The target is a type II toxin-antitoxin system mRNA interferase toxin of the RelE/StbE family, from the Parcubacteria group.

Target sequence: MHILYHKDFKKDYKKAPKKVREQFKERRTLFEQDRAHPLLEDHPLKQNWQGTRSFNINCDWRVVYRLLAEGVVEIVAMGTHHQLYGK

Starting nanobody, numbered sequentially rather than by an antibody scheme: QVQLQESGGGLVQAGGSLRLSCAAAGRTSSLFAMGWFRQAPGKEREFVGTMLLRSGKTYYADSVKGRFIISRDNAKNTVYLQMNSLKPEDTAVYYCAAETLGEDPVLQEWYWGQGTQVTVSS

The two are predicted to dock like this:
Amino acid sequence: MHILYHKDFKKDYKKAPKKVREQFKERRTLFEQDRAHPLLEDHPLKQNWQGTRSFNINCDWRVVYRLLAEGVVEIVAMGTHHQLYGK
Amino acid sequence: QVQLQESGGGLVQAGGSLRLSCAAAGRTSSLFAMGWFRQAPGKEREFVGTMLLRSGKTYYADSVKGRFIISRDNAKNTVYLQMNSLKPEDTAVYYCAAETLGEDPVLQEWYWGQGTQVTVSS
């Protein structure tokens, strides 16, 4: 798998708490190994995020990504459920 | 710091072939991946393909899979894009891109070439 990091995600990542950044690295490793792992809750997004997918960092924080090709992923955002989806 | 120089673009009839080159210069010892993107007028930049330089593993967009082949010359720090069975929809500016290996992949820098025009006439 080849993972690309969008500029907007890099901004989100730098602003995130240190603990969340460490949890992201653990979940990224899991994501690379097994996208179907239950902890990730990997799923397509709708509406304003149409064409993207999400996986969990923890109970609140999410990663938003898109598939560019088989085996190529671009991570485009990171945030809490509220920050990403509103309300 | 890495500088990328594309070459090989031009005008070709549908069904024809072209080979693009991308030479990397500067601090090339940390290069992790090199690849190709393209942008047609009025459209967003589109992923074409990439190669992981350590393994040689390649990935391609569905629109070019089976027609385009990425290869390399390690001695010259050069990556190639062989474009076969070209179609008018392949007309775009083609950009070479390079990714460096760092301790934190999220913070790694991406390098872009100036682009080379490919025009496929019907």

None of these binders has been made or tested, so every structure and outcome here is a prediction.

Problem: What does Val106Phe, in the nanobody's CDR3 loop, do to the starting design?

Solution: The candidate ranks lower. Valine rests against the target's Tyr5, Phe9 and Tyr13, whereas phenylalanine lies against Tyr13 and Lys14, and the binder's Asp104 loses its hydrogen bond to Tyr13. The ring may be too bulky to fit without shifting the loop. The starting design remains the parent, on which the next candidate is built.

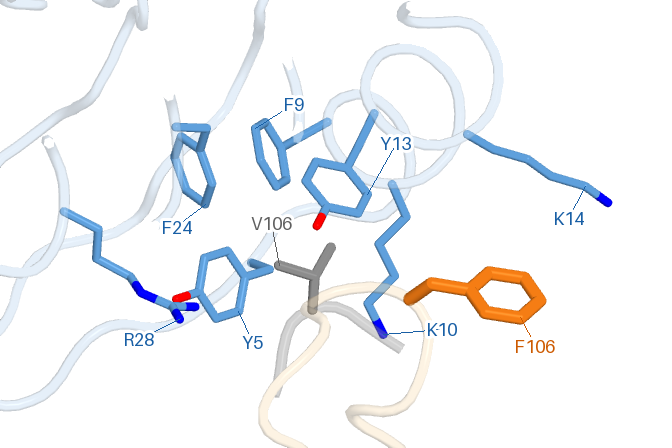
Val106Phe, with the old side chain in gray, the new one in orange, and target residues including Tyr5, Phe9, Tyr13 and Lys14 in blue. Here and below, any dashes link polar atoms that lie close in one sampled model; the description keeps to bonds found in a majority of the models.

Problem: How does Phe32Tyr in CDR1 fare alongside Leu107Asn in CDR3?

Solution: This pair ranks higher and becomes the parent. Either ring at 32 only grazes the target's N-terminus, and Asn107 gives up leucine's contact with the target's Lys14. Meanwhile, the binder's Pro105 settles against target residues Phe9, Tyr13 and Phe24 as Val106 leaves Tyr5 and Phe9. That rearrangement may explain the gain, though neither mutation can be credited alone.

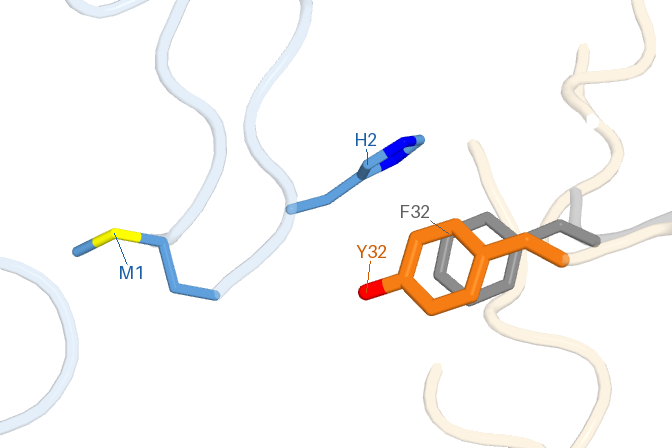
Phe32Tyr beside the target's Met1 and His2.

Problem: What happens with Tyr32Phe plus the CDR3 mutations Leu101Gly and Gln108Tyr?

Solution: The candidate ranks higher, and all three carry forward. The restored Phe32 touches the target's His2, while position 101 has no lasting contact before or after. Tyr108 keeps glutamine's contacts with the target's Tyr5 and Lys10, and adds packing against Leu4 and a hydrogen bond to Tyr5's backbone. Nearby, the binder's Glu109 gains a salt bridge to Lys10. A ring with a polar tip plausibly suits this target strand, but the gain belongs to the whole set.

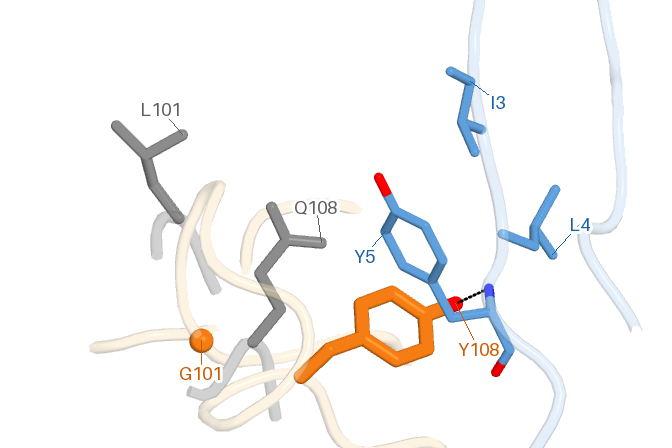
Gln108Tyr and Leu101Gly with the target's Ile3, Leu4 and Tyr5.

Problem: How does CDR3 respond to Pro105Asp, Tyr108Gln and Glu109Trp?

Solution: The result ranks far lower than the parent. Aspartate largely abandons proline's seat among the target's Tyr5, Phe9 and Tyr13, an aromatic patch likely to disfavor a charge. Gln108 lets go of the target's Leu4, and neutral Trp109 cannot keep the salt bridge to Lys10. Any of these losses could contribute.

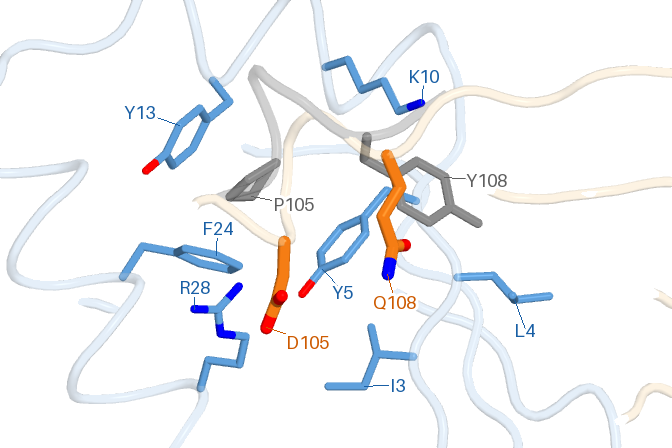
Tyr108Gln and Pro105Asp with target residues including Leu4, Tyr5 and Tyr13.

Problem: What comes of Thr50Phe and Tyr59Ala in CDR2?

Solution: Together they rank far lower. Tyr59 covers the target's His2, Gly71 and Val72, while alanine only just reaches Val72. Phe50 makes fuller contact than threonine, meeting His2 and Val72, but a ring here apparently cannot replace the one removed, or brings a cost of its own.

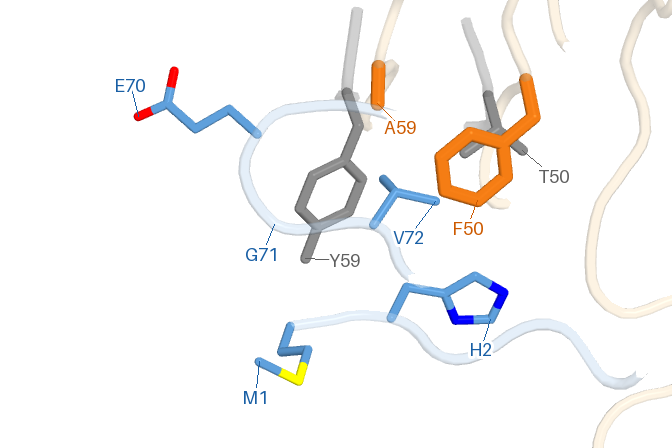
Tyr59Ala and Thr50Phe near the target's His2, Gly71 and Val72.

Problem: Where do Asp104Asn and Tyr108Gly leave the design?

Solution: It ranks lower. Asp104 hydrogen bonds to the target's Tyr13 and forms a salt bridge with Lys25, and uncharged asparagine keeps neither. Gly108 preserves the backbone hydrogen bond to the target's Lys10 but has no side chain to offer Leu4 and Tyr5. Both mutations remove contacts, and their effects cannot be separated.

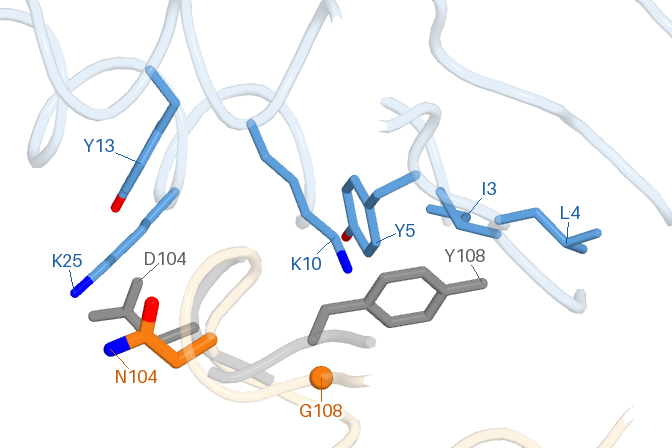
Tyr108Gly and Asp104Asn with the target's Leu4, Tyr5, Lys10, Tyr13 and Lys25.

Problem: What is the effect of Leu52Met and Tyr59Asn in CDR2, combined with Val106Ala?

Solution: This candidate ranks lower. Methionine meets the target's His2 as leucine does, and Ala106 still touches the target's Lys14, now with Tyr13 too. Asn59, however, retains only Val72 from the target surface that tyrosine covers. The missing ring is a plausible cause, though it is not isolated.

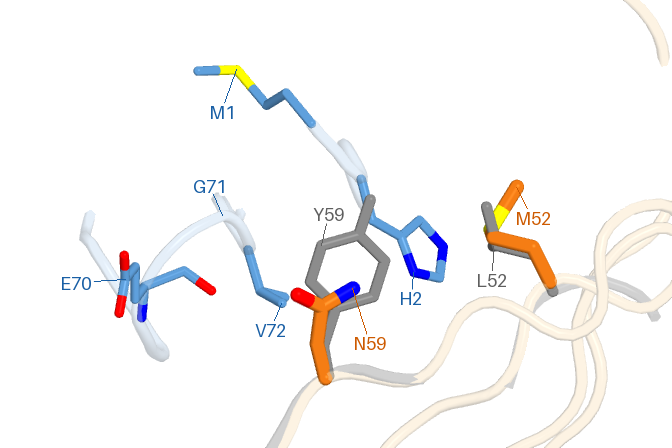
Tyr59Asn and Leu52Met beside the target's His2, Gly71 and Val72.

Problem: How do Leu52Ile and the CDR3 mutation Glu103Gly compare with the parent?

Solution: They rank about level, so the parent stays. Isoleucine maintains the contact with the target's His2. Position 103 hydrogen bonds to the target's Arg28 through its backbone, which glycine also supplies, so the glutamate side chain seems dispensable.

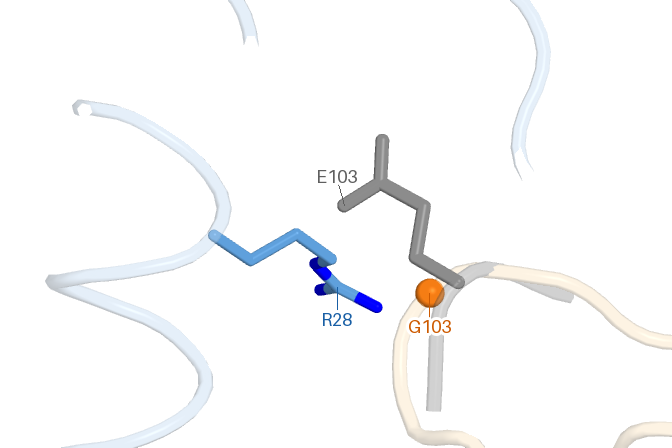
Glu103Gly next to the target's Arg28.

Problem: What follows from the adjacent mutations Pro105Trp and Val106Asp?

Solution: The pair ranks lower. Tryptophan keeps proline's aromatic partners on the target and adds contact with Lys10 and a hydrogen bond to Tyr13. Asp106 leaves the target's Lys14 to bond with Tyr13 and Lys25, but the binder's Asp104 loses those same bonds. Some apparent gains are therefore just exchanges, and losing proline may also loosen the loop.

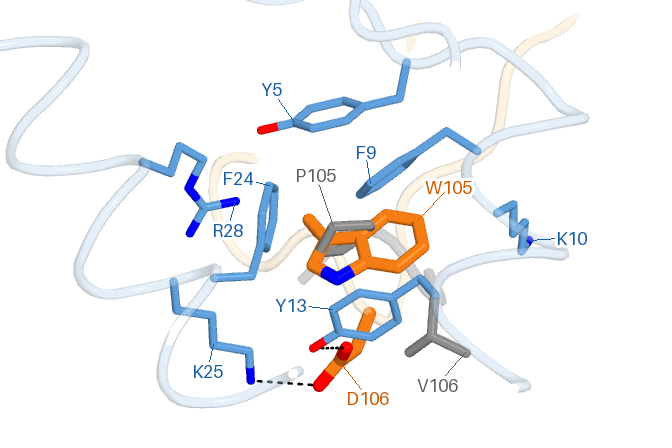
Pro105Trp and Val106Asp among target residues including Tyr5, Phe9, Tyr13 and Lys25.

Problem: What about Ala33Ile in CDR1 together with Pro105Ile?

Solution: This combination ranks far lower. Ile33 makes fuller contact with the target's His2, and Ile105 reaches Phe24 as well as Tyr5, Phe9 and Tyr13. Yet the binder's Asp104 again loses its bonds to Tyr13 and Lys25. Proline may set a loop shape that hydrophobic bulk cannot reproduce, although Ile33 could also be responsible.

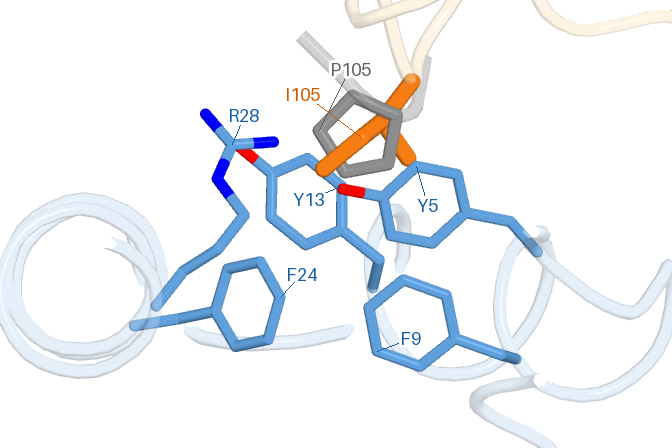
Pro105Ile with the target's Tyr5, Phe9, Tyr13 and Phe24.

Problem: What does Phe32Asp do on its own?

Solution: The ranking hardly moves, and the parent is kept. Aspartate drops the ring's contact with the target's His2 and finds no stable replacement, which suggests that this CDR1 contact contributes little.

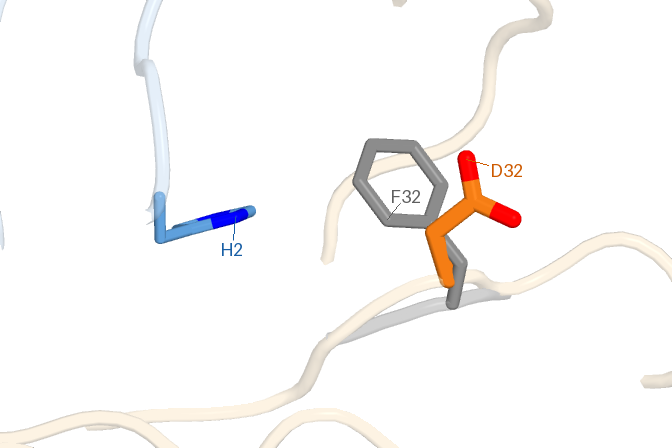
Phe32Asp and the target's His2.

Problem: How does the design take Val106Ile?

Solution: It ranks about the same, so valine stays. The side chain's contact moves from the target's Lys14 to neighboring Tyr13. This helix seems to accommodate a slightly larger aliphatic group more readily than it did phenylalanine in the starting design.

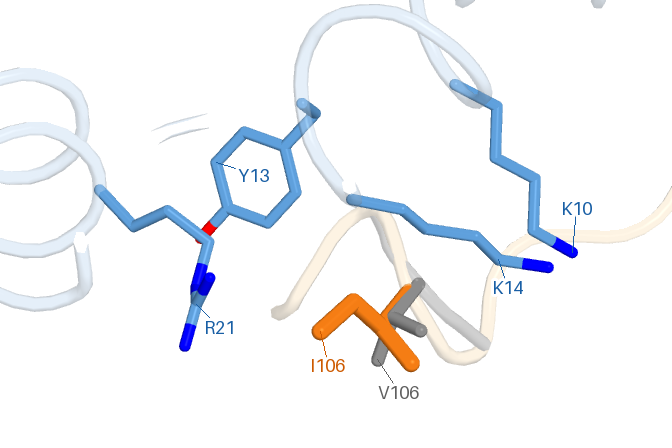
Val106Ile near the target's Tyr13 and Lys14.

Problem: Where does Glu103Pro place?

Solution: It ranks alongside the parent and is not carried forward. The backbone hydrogen bond to the target's Arg28 survives, as it does with glycine, again suggesting that the main chain does the work here.

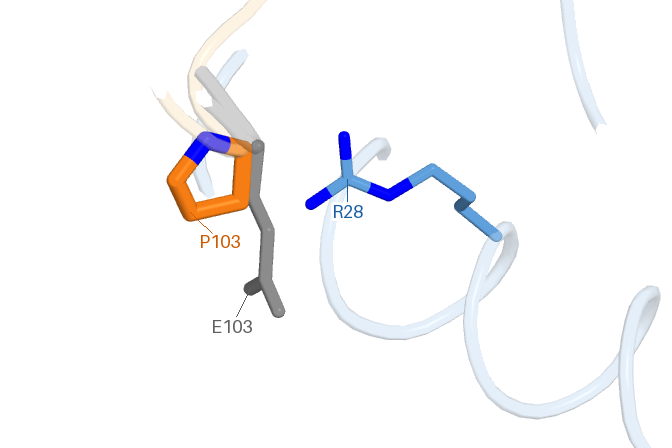
Glu103Pro beside the target's Arg28.

Problem: What do Leu52Glu, Gly101Asp and Tyr108Gln do together?

Solution: They rank roughly even with the parent, which stays. Glu52 adds a hydrogen bond to the target's His2, while Asp101, like glycine, has no lasting partner. Gln108 loses the target's Leu4 but hydrogen bonds to the backbone of Ile3 and Tyr5. Elsewhere, a salt bridge to the target's Arg28 appears and the one to Lys10 goes. Gains and losses may simply cancel.

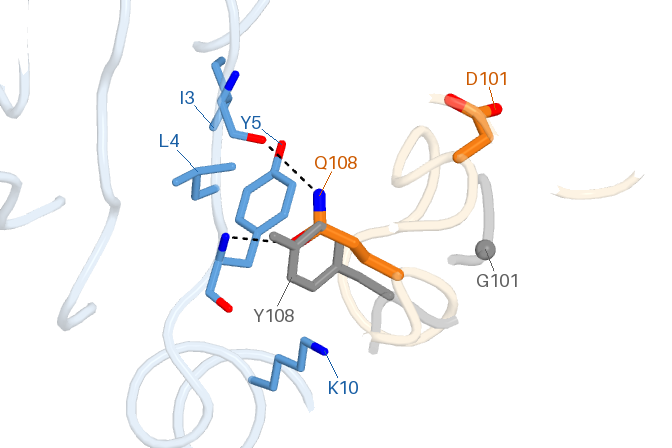
Tyr108Gln and Gly101Asp with the target's Ile3, Leu4, Tyr5 and Lys10.

Problem: What if Leu52Glu and Tyr108Gln come with Ser55Thr in CDR2?

Solution: The candidate ranks lower. Glu52 and Gln108 make the same contacts as in the previous candidate, and neither serine nor threonine at 55 engages the target steadily. The salt bridge to the target's Lys10 goes again, now with no new one to Arg28, but the contacts do not clearly explain the difference.

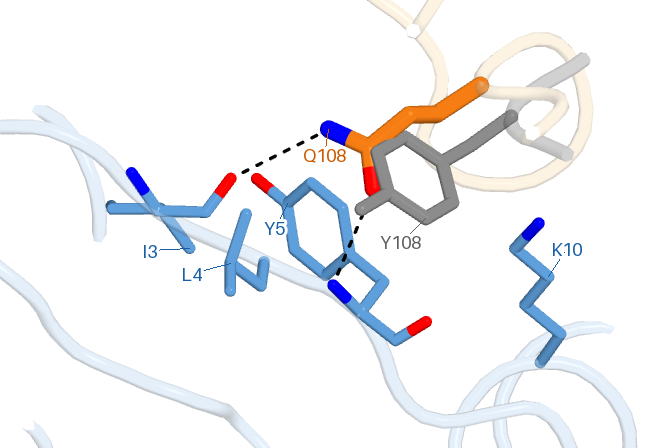
Tyr108Gln alongside the target's Ile3, Leu4, Tyr5 and Lys10.

Problem: How does Tyr108Leu fare by itself?

Solution: It ranks far lower. Leucine still touches the target's Tyr5 and keeps the backbone bond to Lys10, but loses Leu4 and the hydrogen bond to Tyr5's backbone. Since glutamine also loses Leu4 and is sometimes tolerated, the likely lesson is that this strand's exposed backbone prefers a side chain with a polar end.

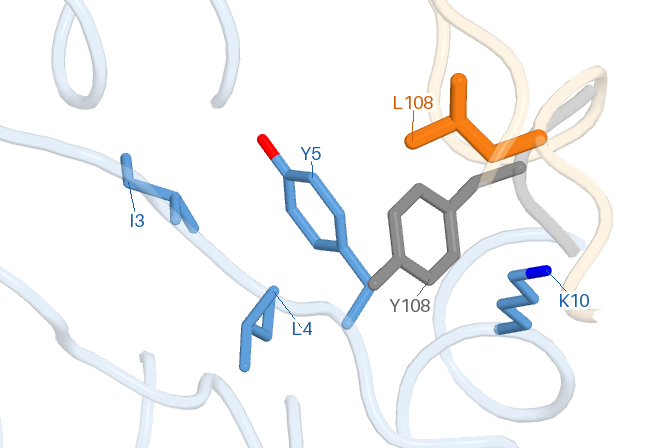
Tyr108Leu with the target's Ile3, Leu4, Tyr5 and Lys10.

Problem: What results from pairing Leu52Lys with Tyr108Gln?

Solution: The rank is essentially unchanged, and so the parent stands. Lys52 stays against the target's His2 and adds a hydrogen bond to Met1's backbone, while Gln108 again bonds to the backbone of Ile3 and Tyr5. These may offset the binder's Asp104 losing its bonds to the target's Tyr13 and Lys25.

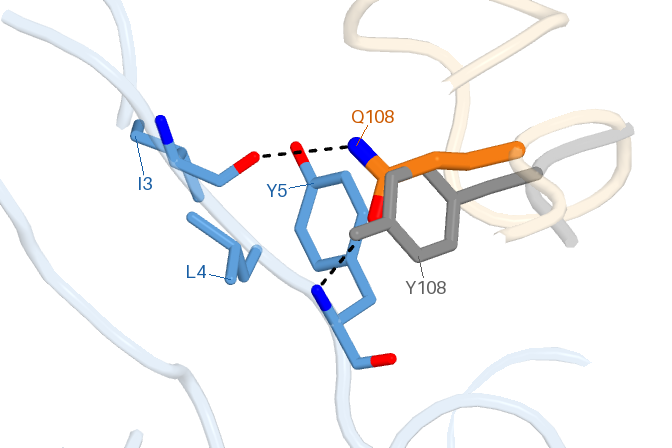
Tyr108Gln beside the target's Ile3, Leu4 and Tyr5.

Problem: What does Trp110Lys, late in CDR3, do to the design?

Solution: It ranks higher and becomes the parent. Tryptophan leans on the target's Leu4 and hydrogen bonds to Tyr5's backbone. Lysine trades both for a salt bridge with the target's Glu74. This lone mutation earns the credit, probably because a flexible, positive side chain complements that acidic strand residue.

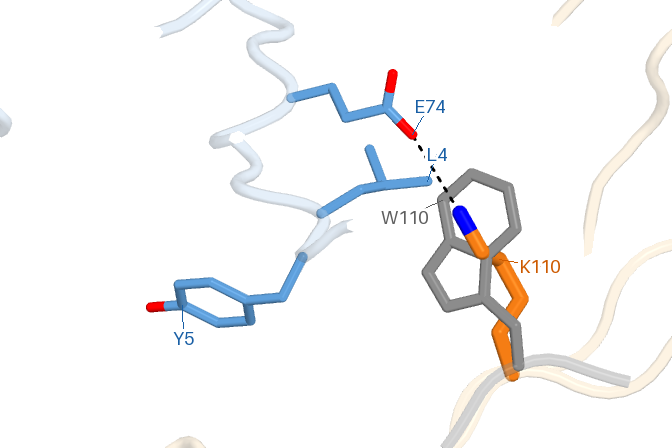
Trp110Lys with the target's Leu4, Tyr5 and Glu74.

Problem: How do Tyr59Asn, Glu103Arg and Tyr108Phe compare with this parent?

Solution: They rank far lower, and the candidate cannot be placed reliably on the target, so its contacts are unknown. In the parent, Tyr59 spans the target's Met1, His2, Gly71 and Val72, Glu103 bonds to Arg28, and Tyr108 lies against Leu4 and Tyr5. Removing the ring at 59, putting a positive charge near Arg28 or deleting the hydroxyl at 108 could each contribute.

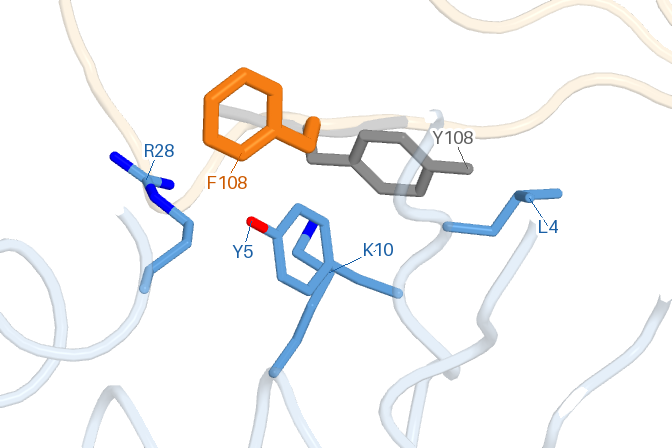
Tyr108Phe, laid onto the parent's pose, with the target's Leu4, Tyr5, Lys10 and Arg28.

The best design overall is the Trp110Lys candidate, which also carries Leu101Gly, Leu107Asn and Gln108Tyr. It ranks far higher than the start, and its interface is predicted with confidence.

Final sequence: QVQLQESGGGLVQAGGSLRLSCAAAGRTSSLFAMGWFRQAPGKEREFVGTMLLRSGKTYYADSVKGRFIISRDNAKNTVYLQMNSLKPEDTAVYYCAAETGGEDPVNYEKYWGQGTQVTVSS

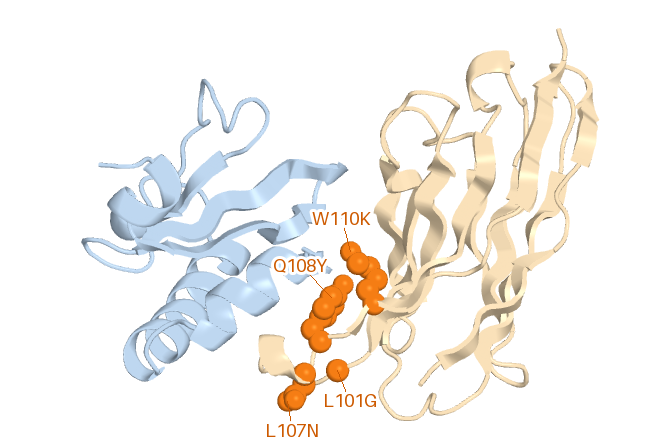
The final complex, with the target in pale blue, the binder in pale orange and the side chains that differ from the start as orange spheres.

The predictions favor a CDR3 that combines close packing with matched charges. Position 108 does best with tyrosine against the target's Leu4 and Tyr5, and glutamine is sometimes an adequate substitute. A polar tip seems useful there, although tyrosine's hydrogen bond to Tyr5 is not seen in the final model. Proline at 105 suits the target's aromatic patch of Tyr5, Phe9, Tyr13 and Phe24, with valine or isoleucine next to it at 106. Around these, the binder's Lys110, Glu109 and Asp104 pair with the target's Glu74, Lys10 and Lys25 respectively, though only Lys110 is supported by a mutation made alone.

Outside CDR3, the predictions favor keeping Tyr59 over the target's His2, Gly71 and Val72. The framework's Phe47 meets the target's Leu68, Ala69 and Val72, and its Lys65 pairs with the target's Glu70, but neither is varied here. Binder positions 32, 52 and 103 accept several kinds of side chain. The clearest things to avoid are leucine at 108 and phenylalanine at 106. Replacing Tyr59 or Pro105 also looks risky, since every candidate that does so ranks lower, though always in the company of other mutations.